# Building a minibinder around a globin's phenylalanine

A phenylalanine on a target helix was the landmark of this site, with side chains from two binder helices gathered around its ring. The target was a globin domain-containing protein from Chironomini midges, and the starting design was a 65-residue minibinder. All structures and binding effects described here were computed, not measured.

Target sequence: MVKTPPFKELTEEQAKLVQTDWDYIKTQANEILYNFFEKFPGNQKQFKAFIGKDLDDIKDTPEFADHAEKIATLFGQVIENLAKDSTKIKELINDMGLRHKDRGISKFAFLEFREAFMDFLRFNVGGSLDGMQAWTDALDSIYHVIFNNLDGTPVH

Starting binder: MSRERRIRRILFPIISRGPRKNQRKLEEAFEAEGLGEEFAEYADELEELDASEALELISEILDRV

That phenylalanine, target F123, touched binder R8, L11, F12 and I15 from helix 1, and L55, I58 and S59 from helix 4. Other binder residues reached target Y24 and a polar stretch around target E31. Each trial mutated the best binder so far, called the template.

## Helix 4 against the target

Trial 1 made S52->L in helix 4, and this binder was predicted to grip the target less well. The serine had hydrogen-bonded to target K39. Leucine has no hydroxyl for that bond and takes more room, but its own contacts were unknown because the variant could not be placed reliably.

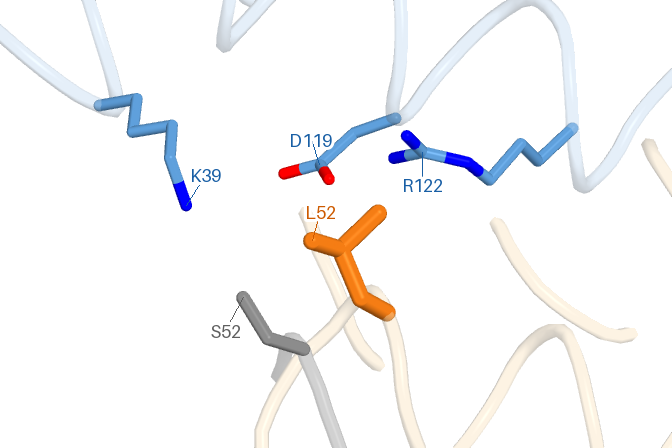
S52->L overlaid on the template's pose near target K39, D119 and R122, with the old side chain gray, the new one orange and target residues blue. Dashes in these pictures mark polar contacts in a single prediction; only those that persist from model to model count as bonds in the text.

In trial 2, S59->F seemed to hurt predicted binding. This helix 4 serine had rested against target F123, and the variant's position was uncertain. Aromatic rings often pair well, but there may have been no room for another in this cluster.

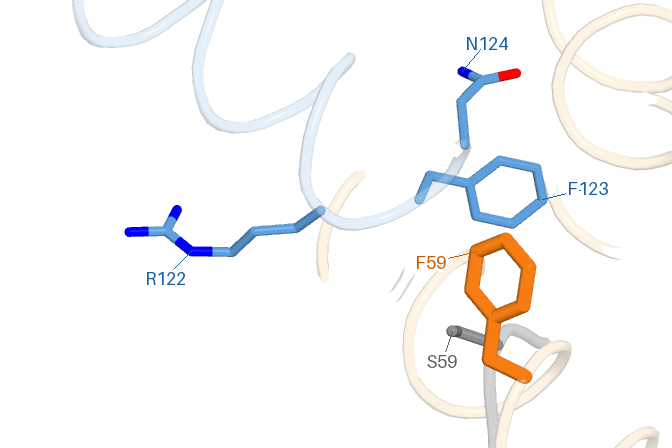
S59->F overlaid on the template's pose near target R122, F123 and N124.

Trial 3, L55->N in helix 4, underperformed the template in modelled binding and gave no dependable pose. Leucine had offered target F123 a nonpolar surface. Asparagine's amide prefers water or hydrogen-bond partners, so it probably made a poor neighbor for the ring.

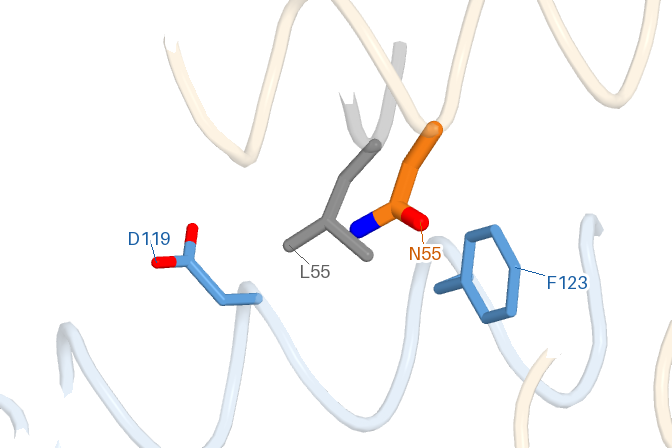
L55->N overlaid on the template's pose beside target D119 and F123.

## Helix 1 and positions outside the contact face

Trial 4 combined F12->W in helix 1 with L26->I in helix 2, and showed improved predicted binding. F12 had lain against target N35, F120 and F123. Tryptophan kept those contacts, extended to target E31 and D119, and hydrogen-bonded to E31. Its larger ring system carries an NH donor, which plausibly suited a patch both aromatic and acidic.

Binder position 26 had no lasting target contact before or after, so W12 was the likelier cause, though it was not tested alone. Binder S52 lost its bond to target K39. Both mutations entered the template.

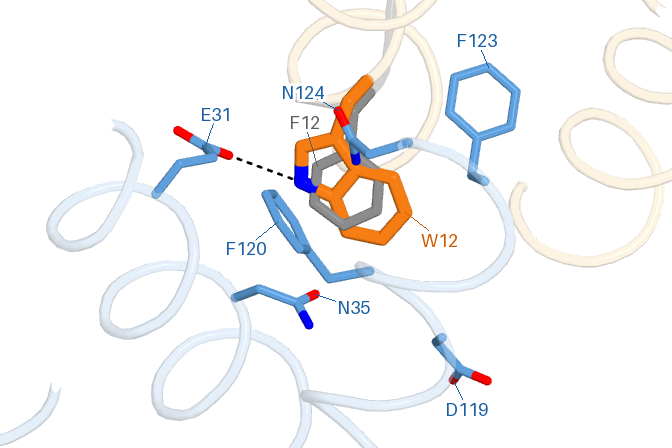
F12->W among target E31, N35, D119, F120, F123 and N124.

For trial 5, S16->T in helix 1 with E60->K in helix 4, the computed effect on binding was strongly unfavorable. S16 had only grazed target E31 and E38, and E60 had made no persistent contact. The variant lacked a reliable pose, and those sparse contacts did not explain so large a loss.

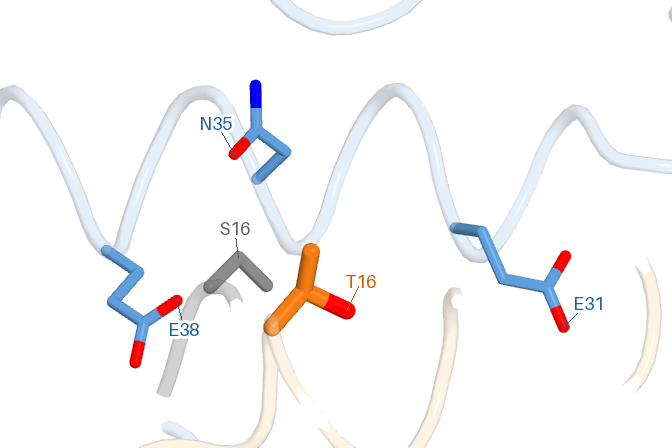
S16->T near target E31, N35 and E38.

Trial 6 examined R5->M with W12->L, both in helix 1, and predicted a large loss of binding relative to the template. R5 had met target Y24 through packing and a backbone hydrogen bond, while W12 had spanned target E31 and F123. No trustworthy pose emerged. Leucine lacks tryptophan's broad face and NH donor, a plausible cost, although either mutation could have contributed.

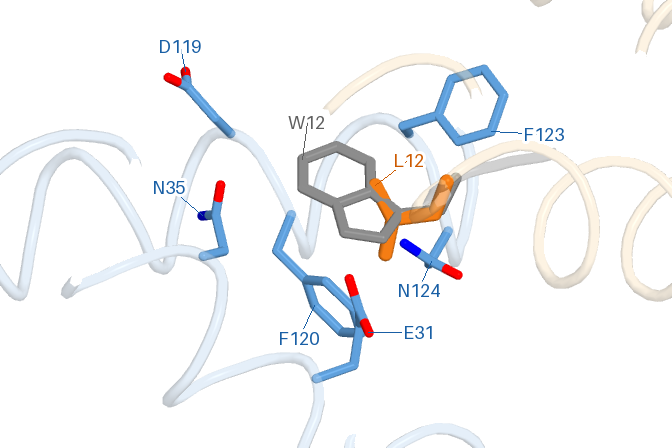
W12->L overlaid on the template's pose among target E31, N35, D119, F120, F123 and N124.

With R5->F and R9->N in helix 1, the trial 7 binder was expected to grip far worse, and its placement was unresolved. R9 had hydrogen-bonded to target T27, Q28 and the backbone of Y24. Asparagine may have been too short to reach them, while phenylalanine removed arginine's charge and flexibility at binder position 5.

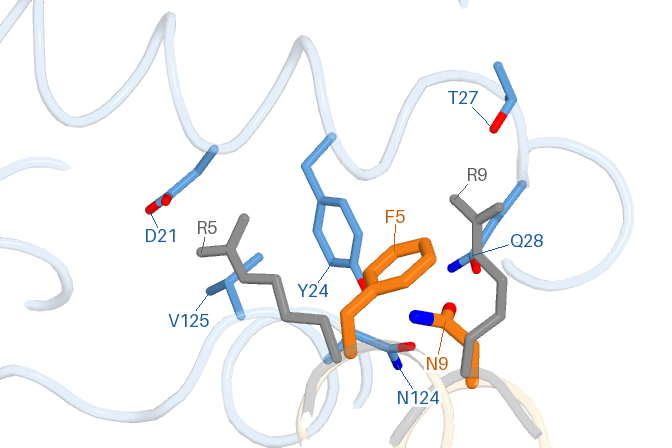
R5->F and R9->N overlaid on the template's pose near target D21, Y24, T27, Q28, N124 and V125.

In trial 8, E4->S in helix 1 and E60->K in helix 4 together seemed to help predicted binding. Neither position held a steady target contact before or after. The only new encounter put binder R17 near the like-charged target K59, so contacts did not explain the gain. A more positive binder may have suited the site's acidic residues. Both mutations were carried forward.

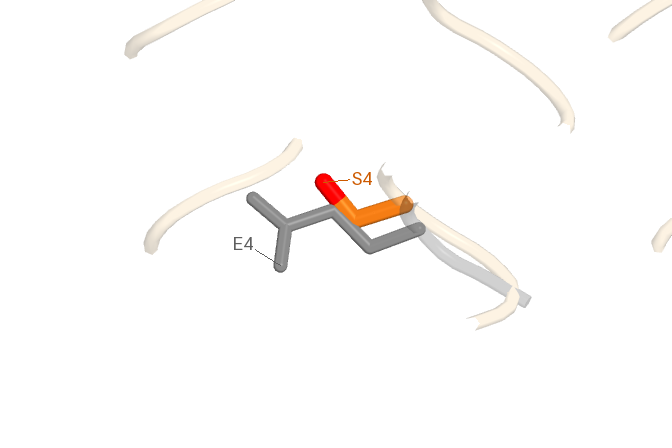
E4->S, with no target residue close enough to be drawn.

## The polar rim and the F123 cluster

Trial 9, A51->K in helix 4, outperformed the template in modelled binding. Alanine had made no lasting contact, whereas lysine hydrogen-bonded to target N35 and formed a salt bridge with target E38. Its long, positively tipped chain apparently crossed a gap that a methyl group could not. Binder R17 also now packed against target K59, without the close approach of their charges. K51 joined the template.

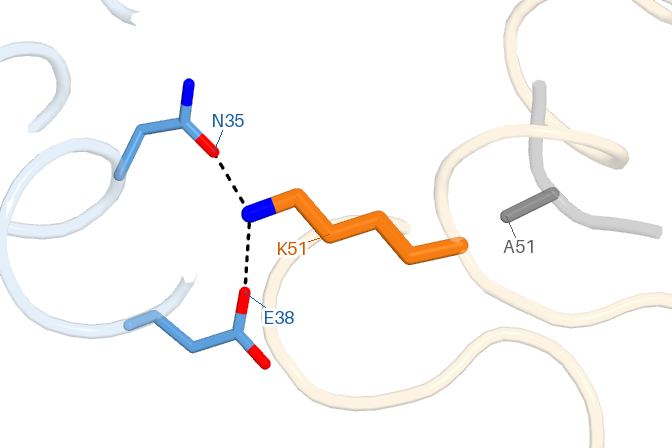
A51->K beside target N35 and E38.

Trial 10 paired R8->V in helix 1 with K51->L in helix 4, and showed sharply reduced predicted binding. R8 had lain along target F123 and N124 and hydrogen-bonded to the F123 backbone, while K51 had engaged target N35 and E38. No reliable pose was found, but neither nonpolar side chain could supply those polar bonds, which probably mattered.

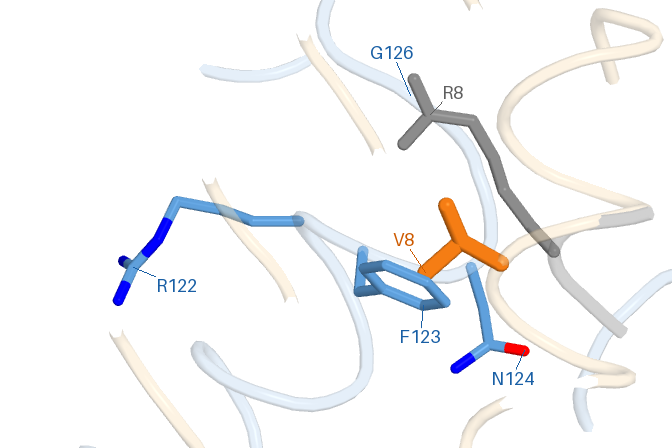
R8->V overlaid on the template's pose near target R122, F123, N124 and G126.

For trial 11, S16->T alone, the computed effect on binding was essentially nil, and the template kept serine. S16 had brushed target Y34; threonine brushed target E31, N35 and E38 as well, while binder R5 lost its packing against target V125. Glancing contacts apparently added little. Because this variant contained both T16 and K60, the loss in trial 5 may have depended on the surrounding sequence.

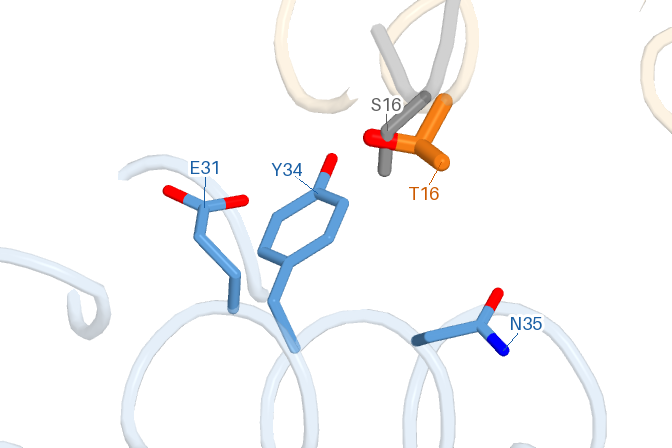
S16->T near target E31, Y34 and N35.

Trial 12 examined P13->W in helix 1 with L55->F in helix 4, and the result was a large predicted loss of binding. P13 had scarcely reached target E31, and L55 had sat against target F123. Both replacements added bulk that may have kept the helices from seating, though no dependable pose was available to check this.

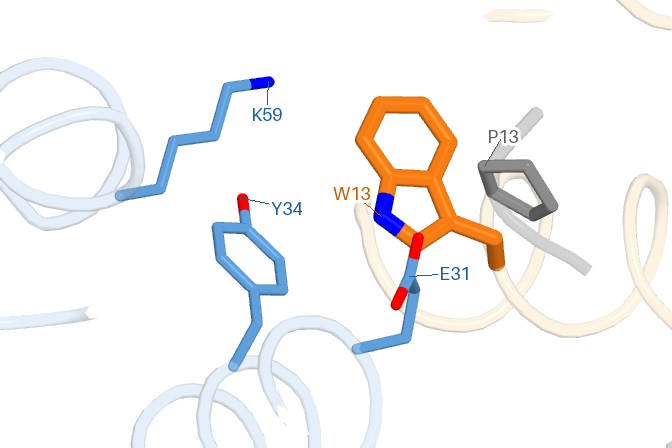
P13->W near target E31, Y34 and K59.

## Along the face of helix 1

With R5->Y and W12->S, the trial 13 binder was predicted to grip far worse and could not be positioned with confidence. By then R5 had supplemented its target Y24 contacts with a salt bridge to target D21, packing against target V125 and a hydrogen bond to that residue's backbone. Tyrosine could not supply the charge, and serine would leave most of tryptophan's space empty. Both probably contributed.

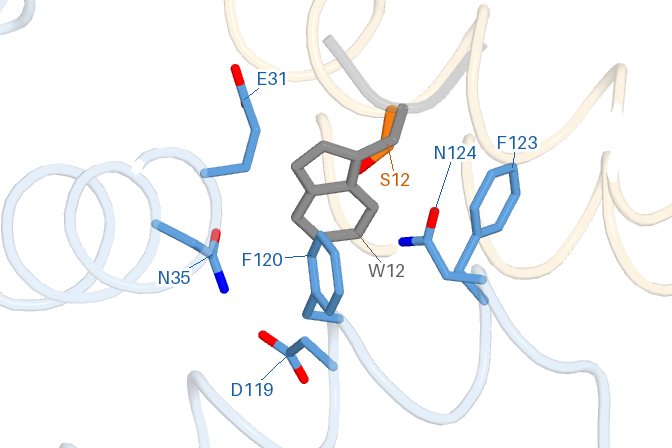
W12->S overlaid on the template's pose among target E31, N35, D119, F120, F123 and N124.

In trial 14, P13->K and S16->N in helix 1 seemed to hurt modelled binding badly. K13 rested against target E31, and N16 skimmed target Y34 and E38. Elsewhere, binder K51 lost its hydrogen bond to target N35, and binder R17 again brought its charge near target K59. Proline constrains the backbone, so replacing it may have reshaped the helix. Placing lysine beside glutamate had not guaranteed a salt bridge.

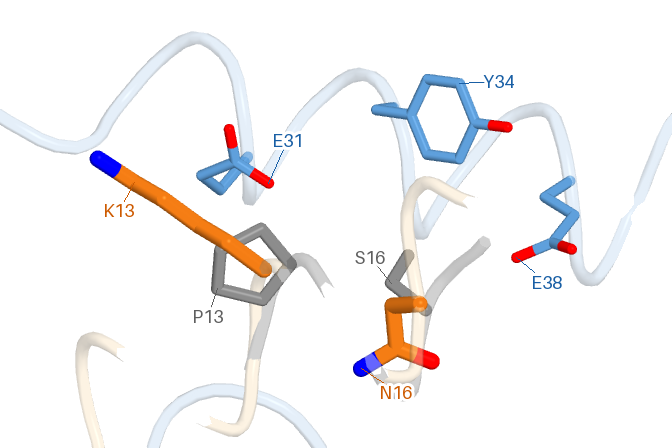
P13->K and S16->N near target E31, Y34 and E38.

Trial 15, R8->Q with K51->R, fell far below the template in predicted binding and yielded no credible pose. Shorter, neutral glutamine may have missed the target F123 backbone that R8 had reached. Arginine kept the charge at binder position 51, but its broad tip may have fitted target N35 and E38 differently. The two effects could not be separated.

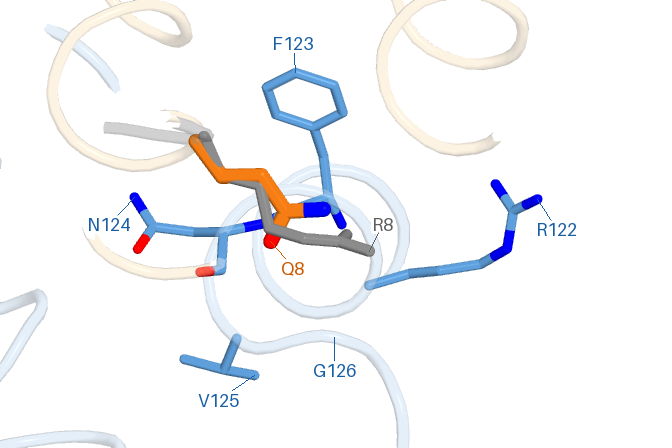
R8->Q near target R122, F123, N124, V125 and G126.

Trial 16 made R8->Y and R17->L in helix 1, and showed greatly reduced computed binding. R17 had formed a salt bridge with target E31 and leaned on target Y34 and K59. The new arrangement was uncertain, but leucine could not keep that bridge, and rigid tyrosine may have disturbed the contacts R8 had made with target F123 and N124.

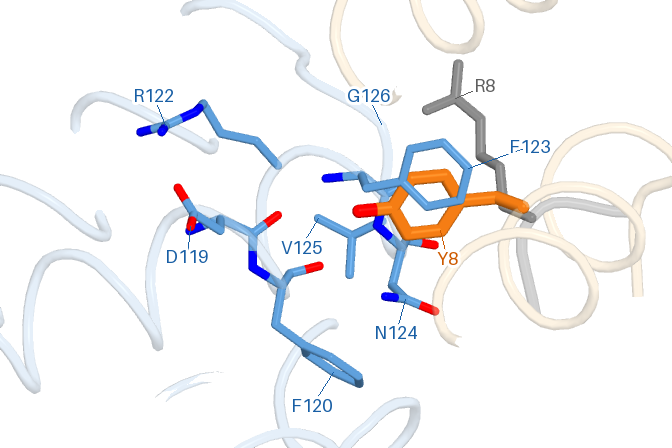
R8->Y overlaid on the template's pose near target D119, F120, R122, F123, N124, V125 and G126.

## Around target Y24 and F123

For trial 17, M1->V in the N-terminal loop with E27->R in helix 2, the predicted effect on binding was favorable. Valine lay against target Y24 as methionine had, and binder position 27 made no steady target contact in either form. The contacts left the gain unexplained, although the binder again became more positive, as in trial 8. Both mutations were kept.

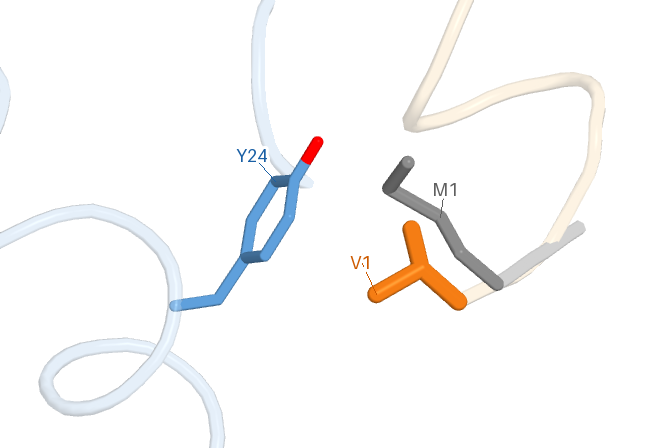
M1->V beside target Y24.

Trial 18 examined W12->R with L55->M, and predicted a large loss of binding, with no reliable pose. Both original residues had touched target F123. Arginine might have complemented target E31 or D119, but probably could not reproduce tryptophan's packing against target F120 and F123. The more flexible methionine may have added to the cost.

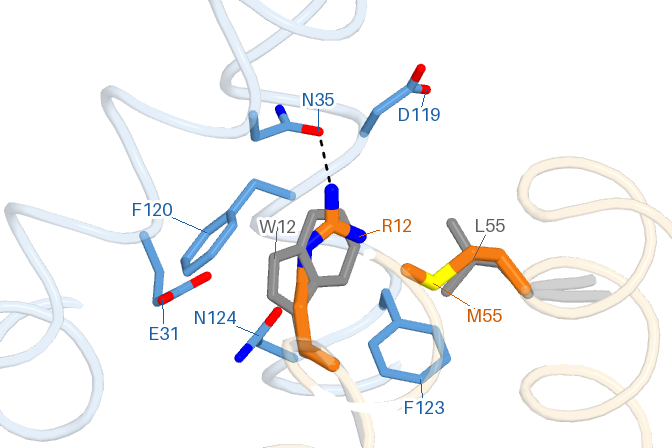
W12->R and L55->M among target E31, N35, D119, F120, F123 and N124.

With R5->Y alone, the trial 19 binder was expected to grip less well, and the template kept arginine. Tyrosine packed against target Y24, N124 and V125. However, the salt bridge to target D21 became a hydrogen bond, and the backbone hydrogen bonds involving Y24 and V125 disappeared. The added packing apparently did not repay those polar losses.

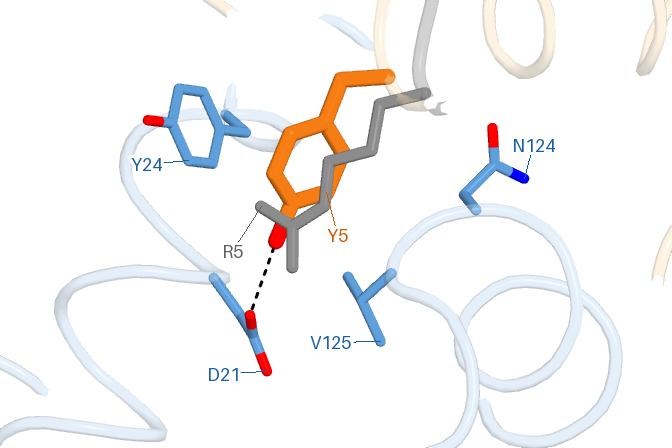
R5->Y near target D21, Y24, N124 and V125.

## The whole interface

The best design came from trial 17 and carried M1->V, E4->S, F12->W, L26->I, E27->R, A51->K and E60->K. It was predicted to bind far better than the start, and its interface was modelled with confidence.

Final binder: VSRSRRIRRILWPIISRGPRKNQRKIREAFEAEGLGEEFAEYADELEELDKSEALELISKILDRV

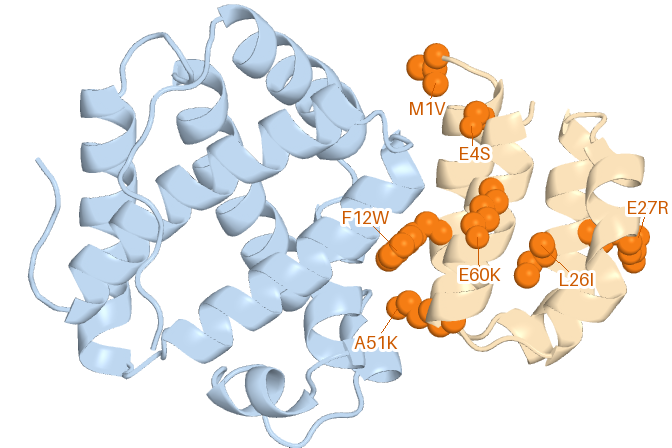
The final complex, with the target pale blue, the binder pale orange and side chains that differ from the start as orange spheres.

The predictions favored a nonpolar collar around target F123, supplied by binder L11, I15, L55 and I58. They also favored tryptophan at binder position 12, joining aromatic packing to a hydrogen bond with target E31. At the edge, binder V1 gave target Y24 a nonpolar partner.

Around that center, the models preferred long, positive side chains with specific partners on the target: binder R5 with D21, R8 with the F123 backbone, R9 with T27, R17 with E31, and K51 with N35 and E38. Single mutations supported R5 and K51, while evidence for the others, and for W12, came from paired changes. Fewer acidic residues outside the contact face may also have helped, though added positive charge did not always pay.

The predictions argued against a polar amide at binder position 55, bulky nonpolar replacements for S52 or S59, and combinations that replaced W12, P13 or the arginines bonded to the target.